A phenylalanine on a β-strand of the target, a beta/gamma crystallin, offered its aromatic ring to the binder from a site otherwise rich in arginines, aspartates and histidines. The binder was a 92-residue miniprotein. All structures were computed, and every effect came from comparing predicted interfaces, with nothing measured.

Target sequence: MLRQIGLTWAAALLATMPLAAQDIMDGAAFDAHVTGRTITFRTDTTDVYGVERYMPGRRVMWSSVEGICQYGVWFESKGDICFRYDHDPEHKCWTIYDEPGGIRGVYTTSPPYTVIYEVPDADTPLICNDLSS

Starting binder: LSIDLEAPEGTYIDEDGDEYKIEIEEEDGVLLFFLKNDDGNYLPLGAIDPDNLDEEDEDVLERYQDIVDDWEDGDYEDAVEEFEELYEELNQ

Computed backbone of the complex, before any changes:
């Protein structure tokens, strides 16, 4: 006969995690998510903020004006994903958050610290033409 | 992998007076490779972390080394042409 019925079940019901800190993407996670894709970004007020194609070797083509593209590279710096485009010696950095519907970027280089969102399943073409003005 | 990732010295000026320079910038341990041309444009070839090379990075570095070898041999026109060709290939 058992003399002790001491099943101490320490069910640690940890309090439900508060607002989950969203995972910030490092360079490896960003690369895995974007490379080989053409991604449309929106803001809260603009349905198509821009379109970016991500190529092997951390290369990008960005367009915010139809038919005009900027080519560049991206890299991780200080927890951000930074972009360096042709003709622009200033790099542009974003904190990138991994979200269920796609990435969210928060600009960190200068005000107004624009927020952009990946548009899931967008079919907006990337159009890079010489302007024959 | 023992790669000496330095920019070659000097500036090349072609017969038309166009100026070219190969530059490398370091950003938080990442190397950015550029060709600066006469218009003041920087044509980025790549952004490479020497501590996290993938297969594409290694291919670019091999091509870059050939470019630098030509430049250091005084074959500047060939080096610039090869750099610009690689840049265009990477942007397809």
């Amino acid at each position: 006969m058992l003399r002790q019925i001491g099943l101490t079940w320490a069910a640690a019901l940890l309090a439900t995690m508060p607002l989950a800190a969203q995972d910030i993407m490092d360079g490896a996670a960003f690369d895995a998510h974007v490379t080989g894709r053409t991604i449309t970004f929106r803001t809260d007020t603009t349905d198509v903020y821009g379109v970016e194609r991500y190529m092997p070797g951390r290369r990008v083509m960005w367009s915010s004006v139809e038919g005009i593209c900027q080519y560049g590279v991206w890299f991780e710096s200080k927890g951000d994903i930074c972009f360096r485009y042709d003709h622009d010696p200033e790099h542009k950095c974003w904190t990138i958050y991994d979200e269920p519907g796609g990435i969210r970027g928060v600009y960190t280089t200068s005000p107004p610290y624009t927020v952009i969102y990946e548009v899931p399943d967008a079919d907006t073409p990337l159009i890079c033409n010489d302007l024959s003005s | 992998l023992s790669i000496d990732l330095e920019a070659p010295e000097g500036t090349y000026i072609d017969e038309d007076g166009d100026e070219y320079k190969i530059e490398i910038e370091e950003e938080d341990g990442v190397l950015l490779f550029f060709l600066k041309n006469d218009d003041g444009n920087y044509l980025p070839l790549g952004a490479i972390d020497p501590d996290n090379l993938d297969e594409e990075d290694e291919d670019v570095l091999e091509r870059y080394q050939d470019i630098v070898d030509d430049w250091e041999d005084g074959d500047y026109e060939d080096a610039v042409e090869e750099f610009e060709e690689l840049y265009e290939e990477l942007n397809q």

At the start, binder E27, V30, L32 and A47 gathered around that ring, target F75, while binder E25, L32 and F34 met target R84. The backbone of the binder's fourth strand hydrogen-bonded to target R58 and R59, and two helices added contacts nearby. Each mutant was built on and compared with the reference, the best design up to that point. All substitutions were in the binder.

When E25W was put into the binder, predicted affinity fell sharply. E25, on the second strand, had formed a salt bridge with target R84. Tryptophan removed that charge and added bulk, but the mutant could not be placed reliably on the target, so the cause remained uncertain.

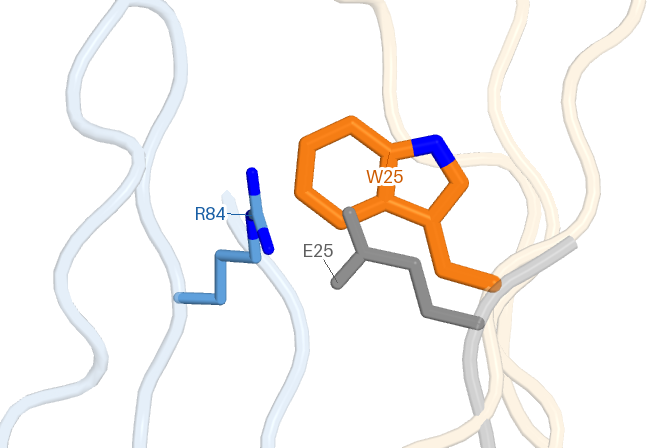
E25W beside target R84, with the old side chain in gray, the new one in orange and target residues in blue. Dashes in these pictures mark polar contacts in a single prediction; the text goes by what most predictions agree on, which may be fewer bonds.

In the Y42F/Y87R mutant, predicted recognition of the target improved. On the fourth strand, Y42 had only grazed target D86 and H87, whereas F42 rested against target P89 and made a backbone-to-backbone hydrogen bond with target H87. On the second helix, R87 replaced the tyrosine's hydrogen bond to target D86 with a salt bridge. Binder L43 also reached target D86, and binder E56 paired with target R59, which lost its hydrogen bond from binder N91. Both the ring contact and the charge pairing looked favorable, though neither substitution was tested alone. This mutant became the reference.

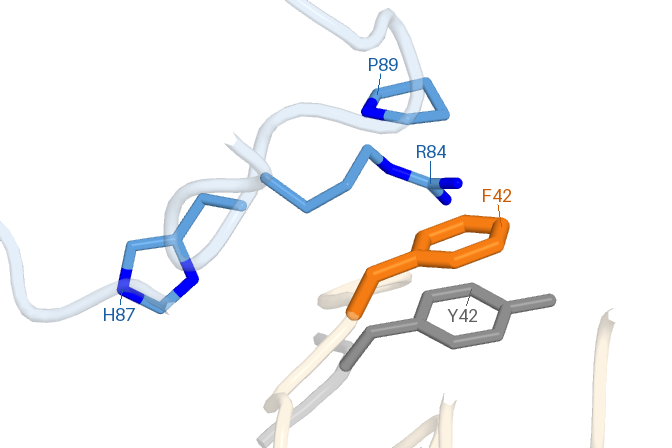
Y42F with target R84, H87 and P89.

Per the model, D54N/E88A probably lowered affinity. Loop residue D54 had lain at the edge of target R58, and N54 only brushed target D31. Position 88, on the second helix, had no lasting contact either way. Target R59 lost its salt bridge with binder E56 and sat near the like charge of binder R87, although it regained binder N91. Removing two acids may have made the binder less suited to this basic patch.

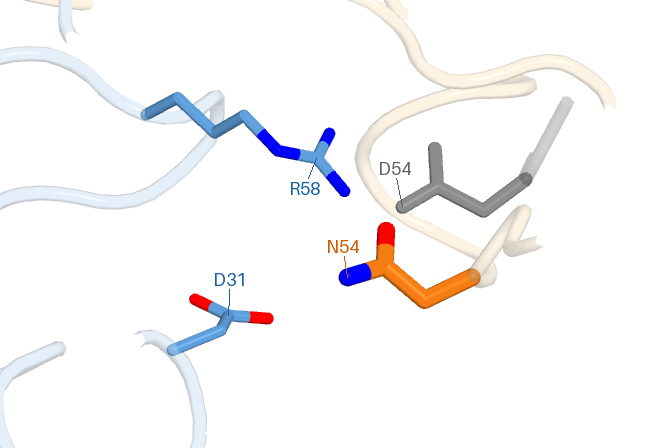
D54N with target D31 and R58.

With L32K in the binder, predicted affinity dropped steeply. L32, on the third strand, had leaned on target F75, and the mutant had no dependable binding pose. Lysine would presumably have brought a positive charge into a nonpolar contact close to target R84.

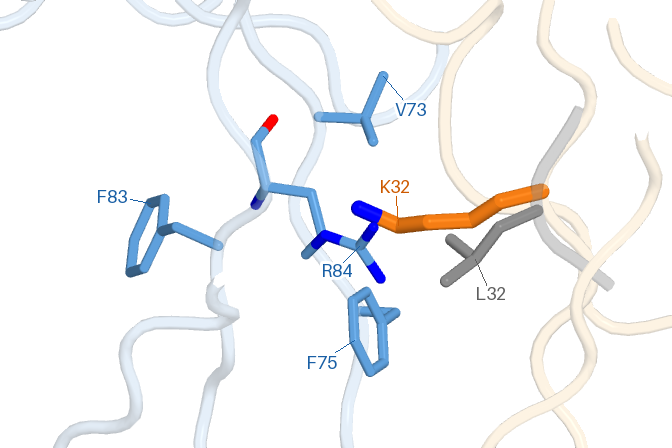
L32K laid onto the earlier design's pose, with target V73, F75, F83 and R84.

In the E56Q mutant, modelled recognition was about equal to that of the reference. E56, on the first helix, had contacted target P56 and formed a salt bridge with target R59. Glutamine instead hydrogen-bonded to the backbone of target G57, and binder N41 lost its hydrogen bond to target H87. The charge at 56 seemed dispensable when another polar contact was available. The reference was kept.

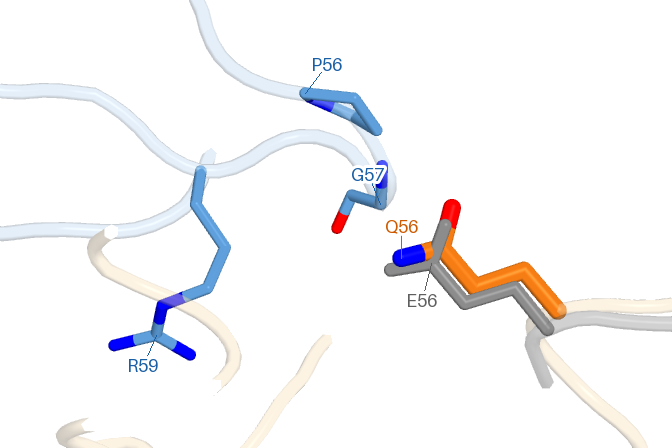
E56Q with target P56, G57 and R59.

E25W, now placed in the Y42F/Y87R background, probably lowered affinity greatly, according to the model. This time there was a pose to inspect: W25 lay against target R84 in place of the salt bridge, and binder A47 came away from target F75. An indole can associate with an arginine, but here that apparently did not make up for the lost contacts.

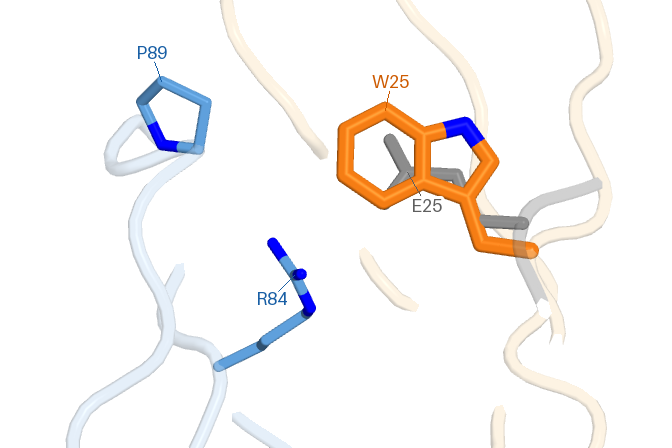
E25W with target R84 and P89.

When V30T/L90E was introduced, predicted affinity held. T30, branched like the valine it replaced on the third strand, stayed on target F75. On the second helix, L90 had rested on target R59, while E90 lay against target M55 and Y71 and made a backbone-mediated hydrogen bond with target R53. The fourth strand changed partners too: the backbone bonds of binder L45 and A47 moved from target R59 and R58 to target Y71 and G57, and A47 left target V73. The trade appeared even, and neither substitution was retained.

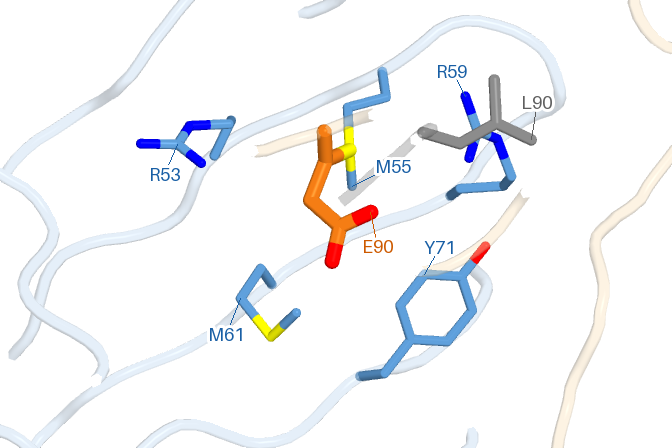
L90E with target R53, M55, R59, M61 and Y71, the old binder laid onto the new pose.

In the F34W/L45D mutant, predicted recognition was far poorer than in the reference. F34, on the third strand, had lain against target R84, and L45 had bonded to target R59 through its backbone. No trustworthy pose emerged. The larger ring might have crowded the interface, or aspartate, a poor strand former, might have unsettled the fourth strand, but the two could not be separated.

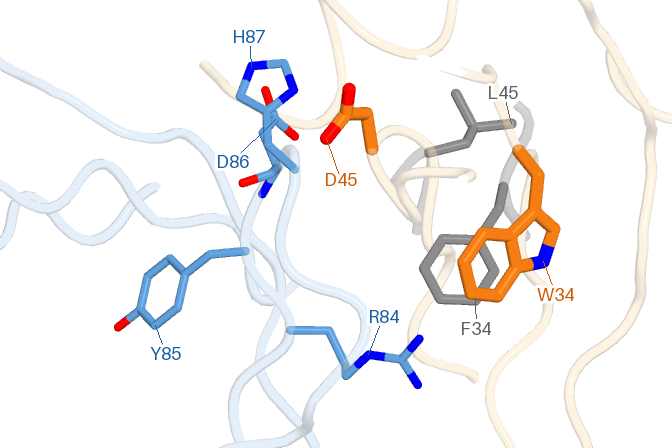
F34W/L45D laid onto the earlier design's pose, with target R84, Y85, D86 and H87.

The model indicated that V30A probably caused a large loss of affinity. Alanine scarcely reached target F75, and binder A47 lost the ring as well. Binder L45 lost its bond to target R59, and new contacts with target R58, Y71 and G72 did not compensate. Since threonine had been tolerated in V30T/L90E, position 30 seemed to need enough bulk to reach the ring more than it needed a purely nonpolar side chain.

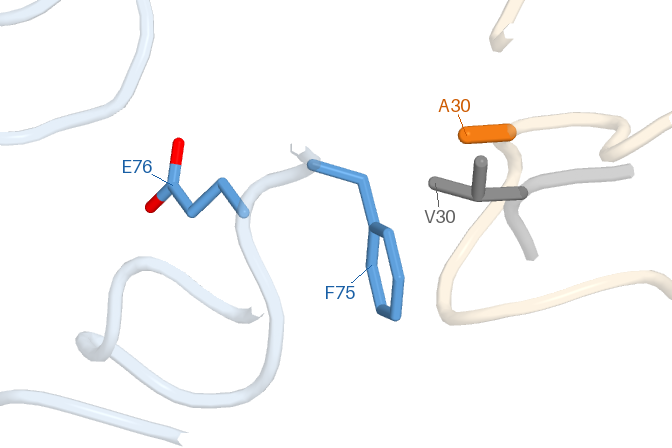
V30A with target F75 and E76.

Putting I48E into the binder sharply reduced predicted affinity. I48, on the fourth strand, had hardly met target R58, and glutamate formed a salt bridge with it. Along the same strand, however, binder F42 and L45 lost their backbone bonds to target H87 and R59, and A47 left target F75, while P44 gained contact with target Y71 and G72. The new charge pair apparently came at the cost of the strand's placement.

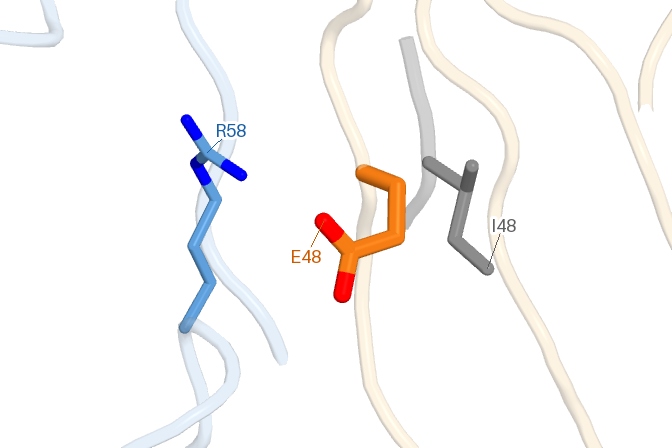
I48E with target R58.

In the E27I mutant, computed recognition was poorer than in the reference. E27, on the second strand, had both contacted target F75 and formed a salt bridge with target R84. Isoleucine kept the ring contact and added target H91, but could not pair with the arginine. Binder A47 again left target F75, and the backbone bond of binder L45 switched from target R59 to Y71. Glutamate probably suited this spot because its methylenes could meet the ring while its tip reached the charge.

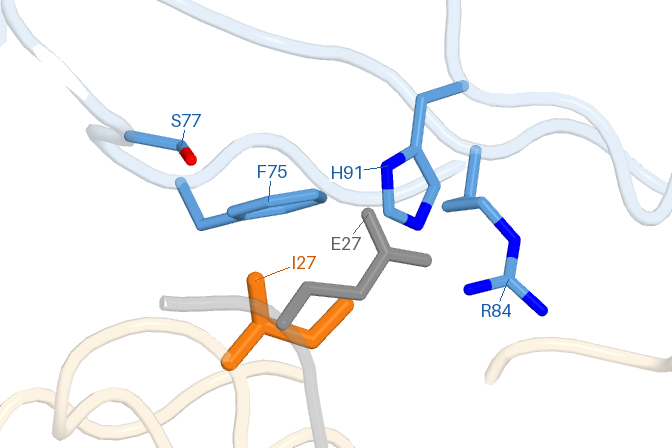
E27I with target F75, S77, R84 and H91.

Per the model, G46A probably raised affinity. Glycine and alanine alike made only glancing contact with target R59 and V73, so the contacts did not explain the gain. A methyl group restricts backbone freedom and may have steadied the fourth strand. G46A was carried into the new reference.

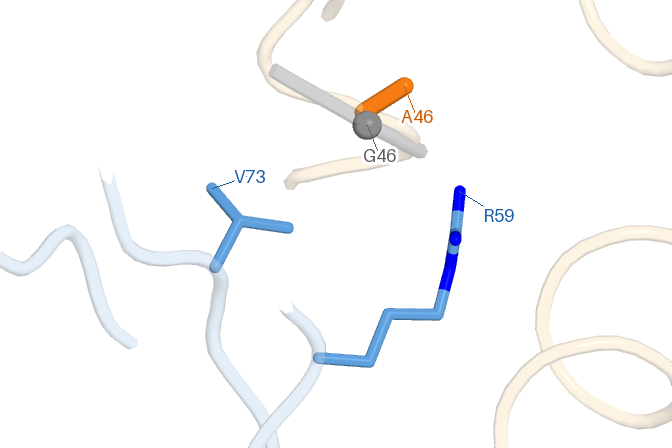
G46A with target R59 and V73.

When F42W was added, predicted affinity stayed about the same. F42 had by now been lying against target R84, D88 and P89. Tryptophan kept only P89 among these, along with the backbone bond to target H87. Those retained contacts seemed sufficient, and the larger ring offered no advantage, so F42 stayed.

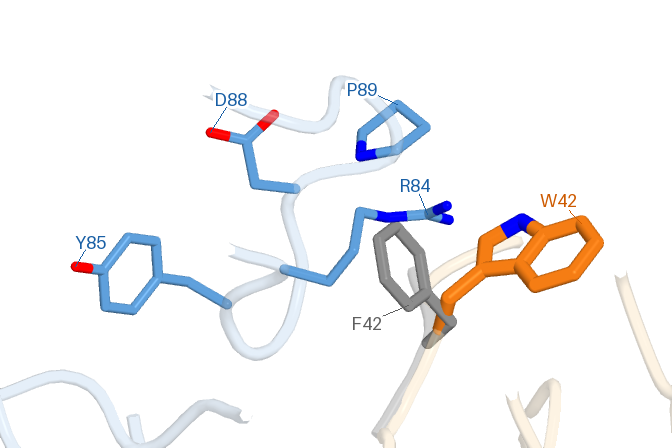
F42W with target R84, Y85, D88 and P89.

In the E25W/F42Y mutant, predicted recognition roughly matched the reference. W25 again exchanged the salt bridge for side-by-side contact with target R84, while binder E27 picked up a salt bridge to that arginine. Y42, like W42, kept target P89 and the backbone bond to target H87, and binder L45 switched from target R59 to Y71. Unlike the earlier posed E25W mutant, this one did not lose the contact between binder A47 and target F75. The cost of W25 therefore seemed to depend on its surroundings, although it was unclear whether A46 or Y42 made the difference. The reference was unchanged.

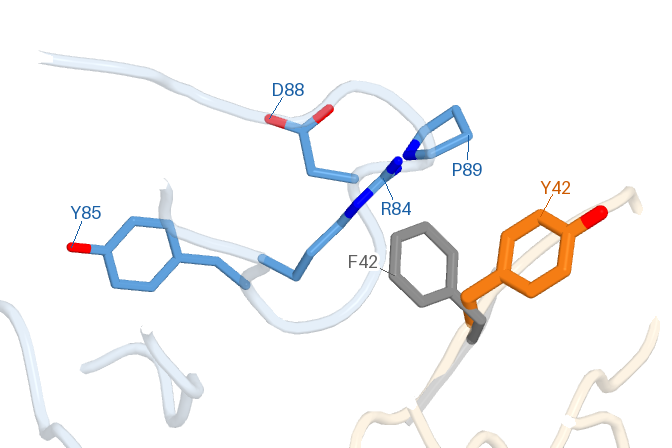
F42Y with target R84, Y85, D88 and P89.

P44L, by the model's estimate, probably boosted affinity. On the fourth strand, proline had contacted target V73, R84, Y85 and D86. Leucine kept to target V73, R84 and Y85 and made a backbone hydrogen bond to target D86, plausibly because it has the amide hydrogen that proline lacks. Binder D28 gained contacts with target S77 and K78, and binder F42 with target D86, while binder N41 drew away from target H87. P44L joined the reference.

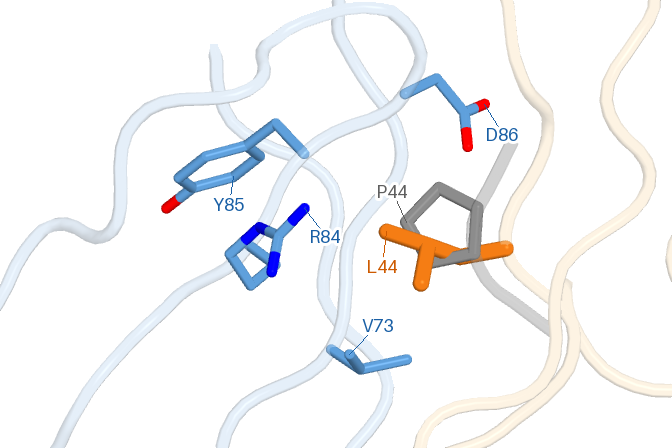
P44L with target V73, R84, Y85 and D86.

Once E25D/E27L was put into the binder, predicted affinity fell. Both glutamates had formed salt bridges with target R84. The shorter D25 made no persistent contact, and L27 stayed against target F75 and H91 but lost both the salt bridge and a hydrogen bond to H91. Binder F42 also left target D86. Depriving the arginine of its acidic partners was a likely cause, though the share of each substitution was unknown.

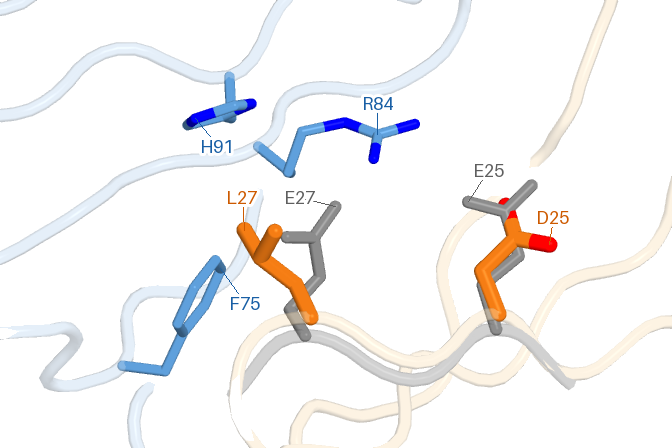
E25D/E27L with target F75, R84 and H91.

In the A46P/E56L mutant, modelled recognition was much poorer than in the reference. P46 pressed against target R59, but its binder neighbors L45 and A47 lost their backbone bonds to target R59 and R58. L56 had no stable contact where glutamate had hydrogen-bonded to the backbone of target G57. Binder D28 also lost its bond to target S77, and binder E55 came near the like charge of target D31. Proline may have distorted the strand, but the loss of polarity at 56 could also have contributed.

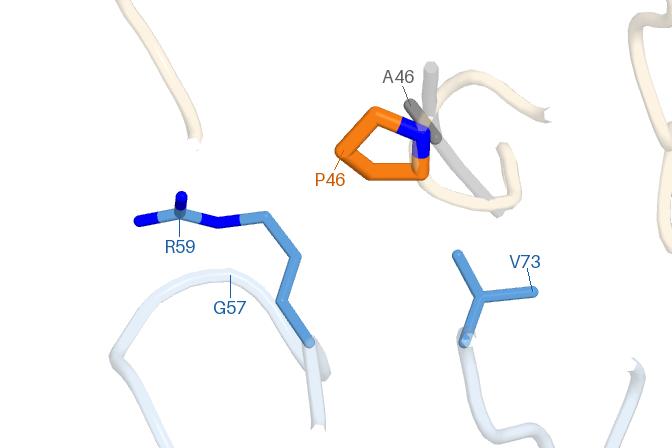
A46P with target G57, R59 and V73.

Per the model, E88D probably left affinity unaltered. Neither acid held a lasting contact with the target, and the only change was that binder N41 returned to target H87. Shortening a side chain outside the interface while keeping its charge seemed to matter little, and E88 was kept.

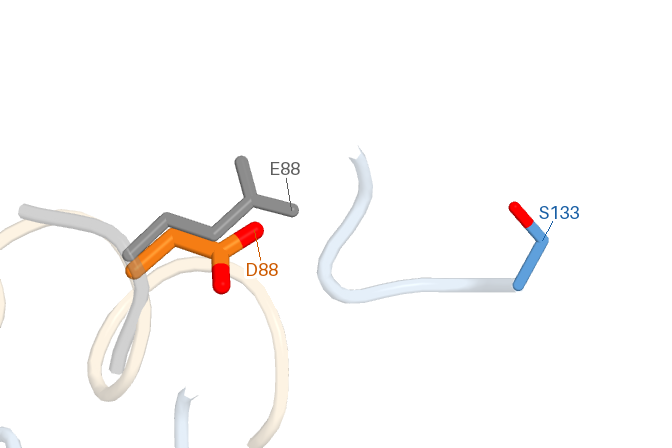
E88D with target S133.

The best design overall carried Y42F/P44L/G46A/Y87R. It had a confidently modelled interface and was predicted to bind far better than the starting design.

Final binder: LSIDLEAPEGTYIDEDGDEYKIEIEEEDGVLLFFLKNDDGNFLLLAAIDPDNLDEEDEDVLERYQDIVDDWEDGDYEDAVEEFEELREELNQ

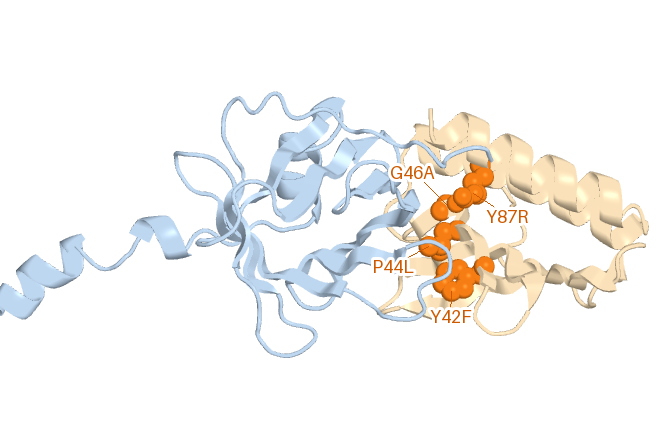
The final complex, with the target in pale blue, the binder in pale orange and the side chains that differ from the start as orange spheres.

Taken together, the predictions favored a binder that kept target F75 covered, with leucine at binder position 32, a valine-sized side chain at 30 and alanine at 47. Every mutant seen to pull A47 off that ring fared worse. Beside it, target R84 was best served by glutamates at binder 25 and 27, with F34 alongside. Target D86 paired with arginine at binder 87, an aromatic ring at binder 42 rested on target P89, and binder D28 and D57 met target S77/K78 and R58, respectively.

The predictions also favored a fourth strand able to hydrogen-bond through its backbone to target H87, D86, R59 and R58, with leucine over proline at 44 and alanine over glycine at 46. They tolerated glutamine at 56 and aspartate at 88. They disfavored lysine at 32, alanine at 30, nonpolar replacements at 27 and glutamate at 48, despite its new salt bridge, as well as the pairs D54N/E88A, F34W/L45D and A46P/E56L. Tryptophan at 25 was neutral at best and otherwise very costly to predicted affinity.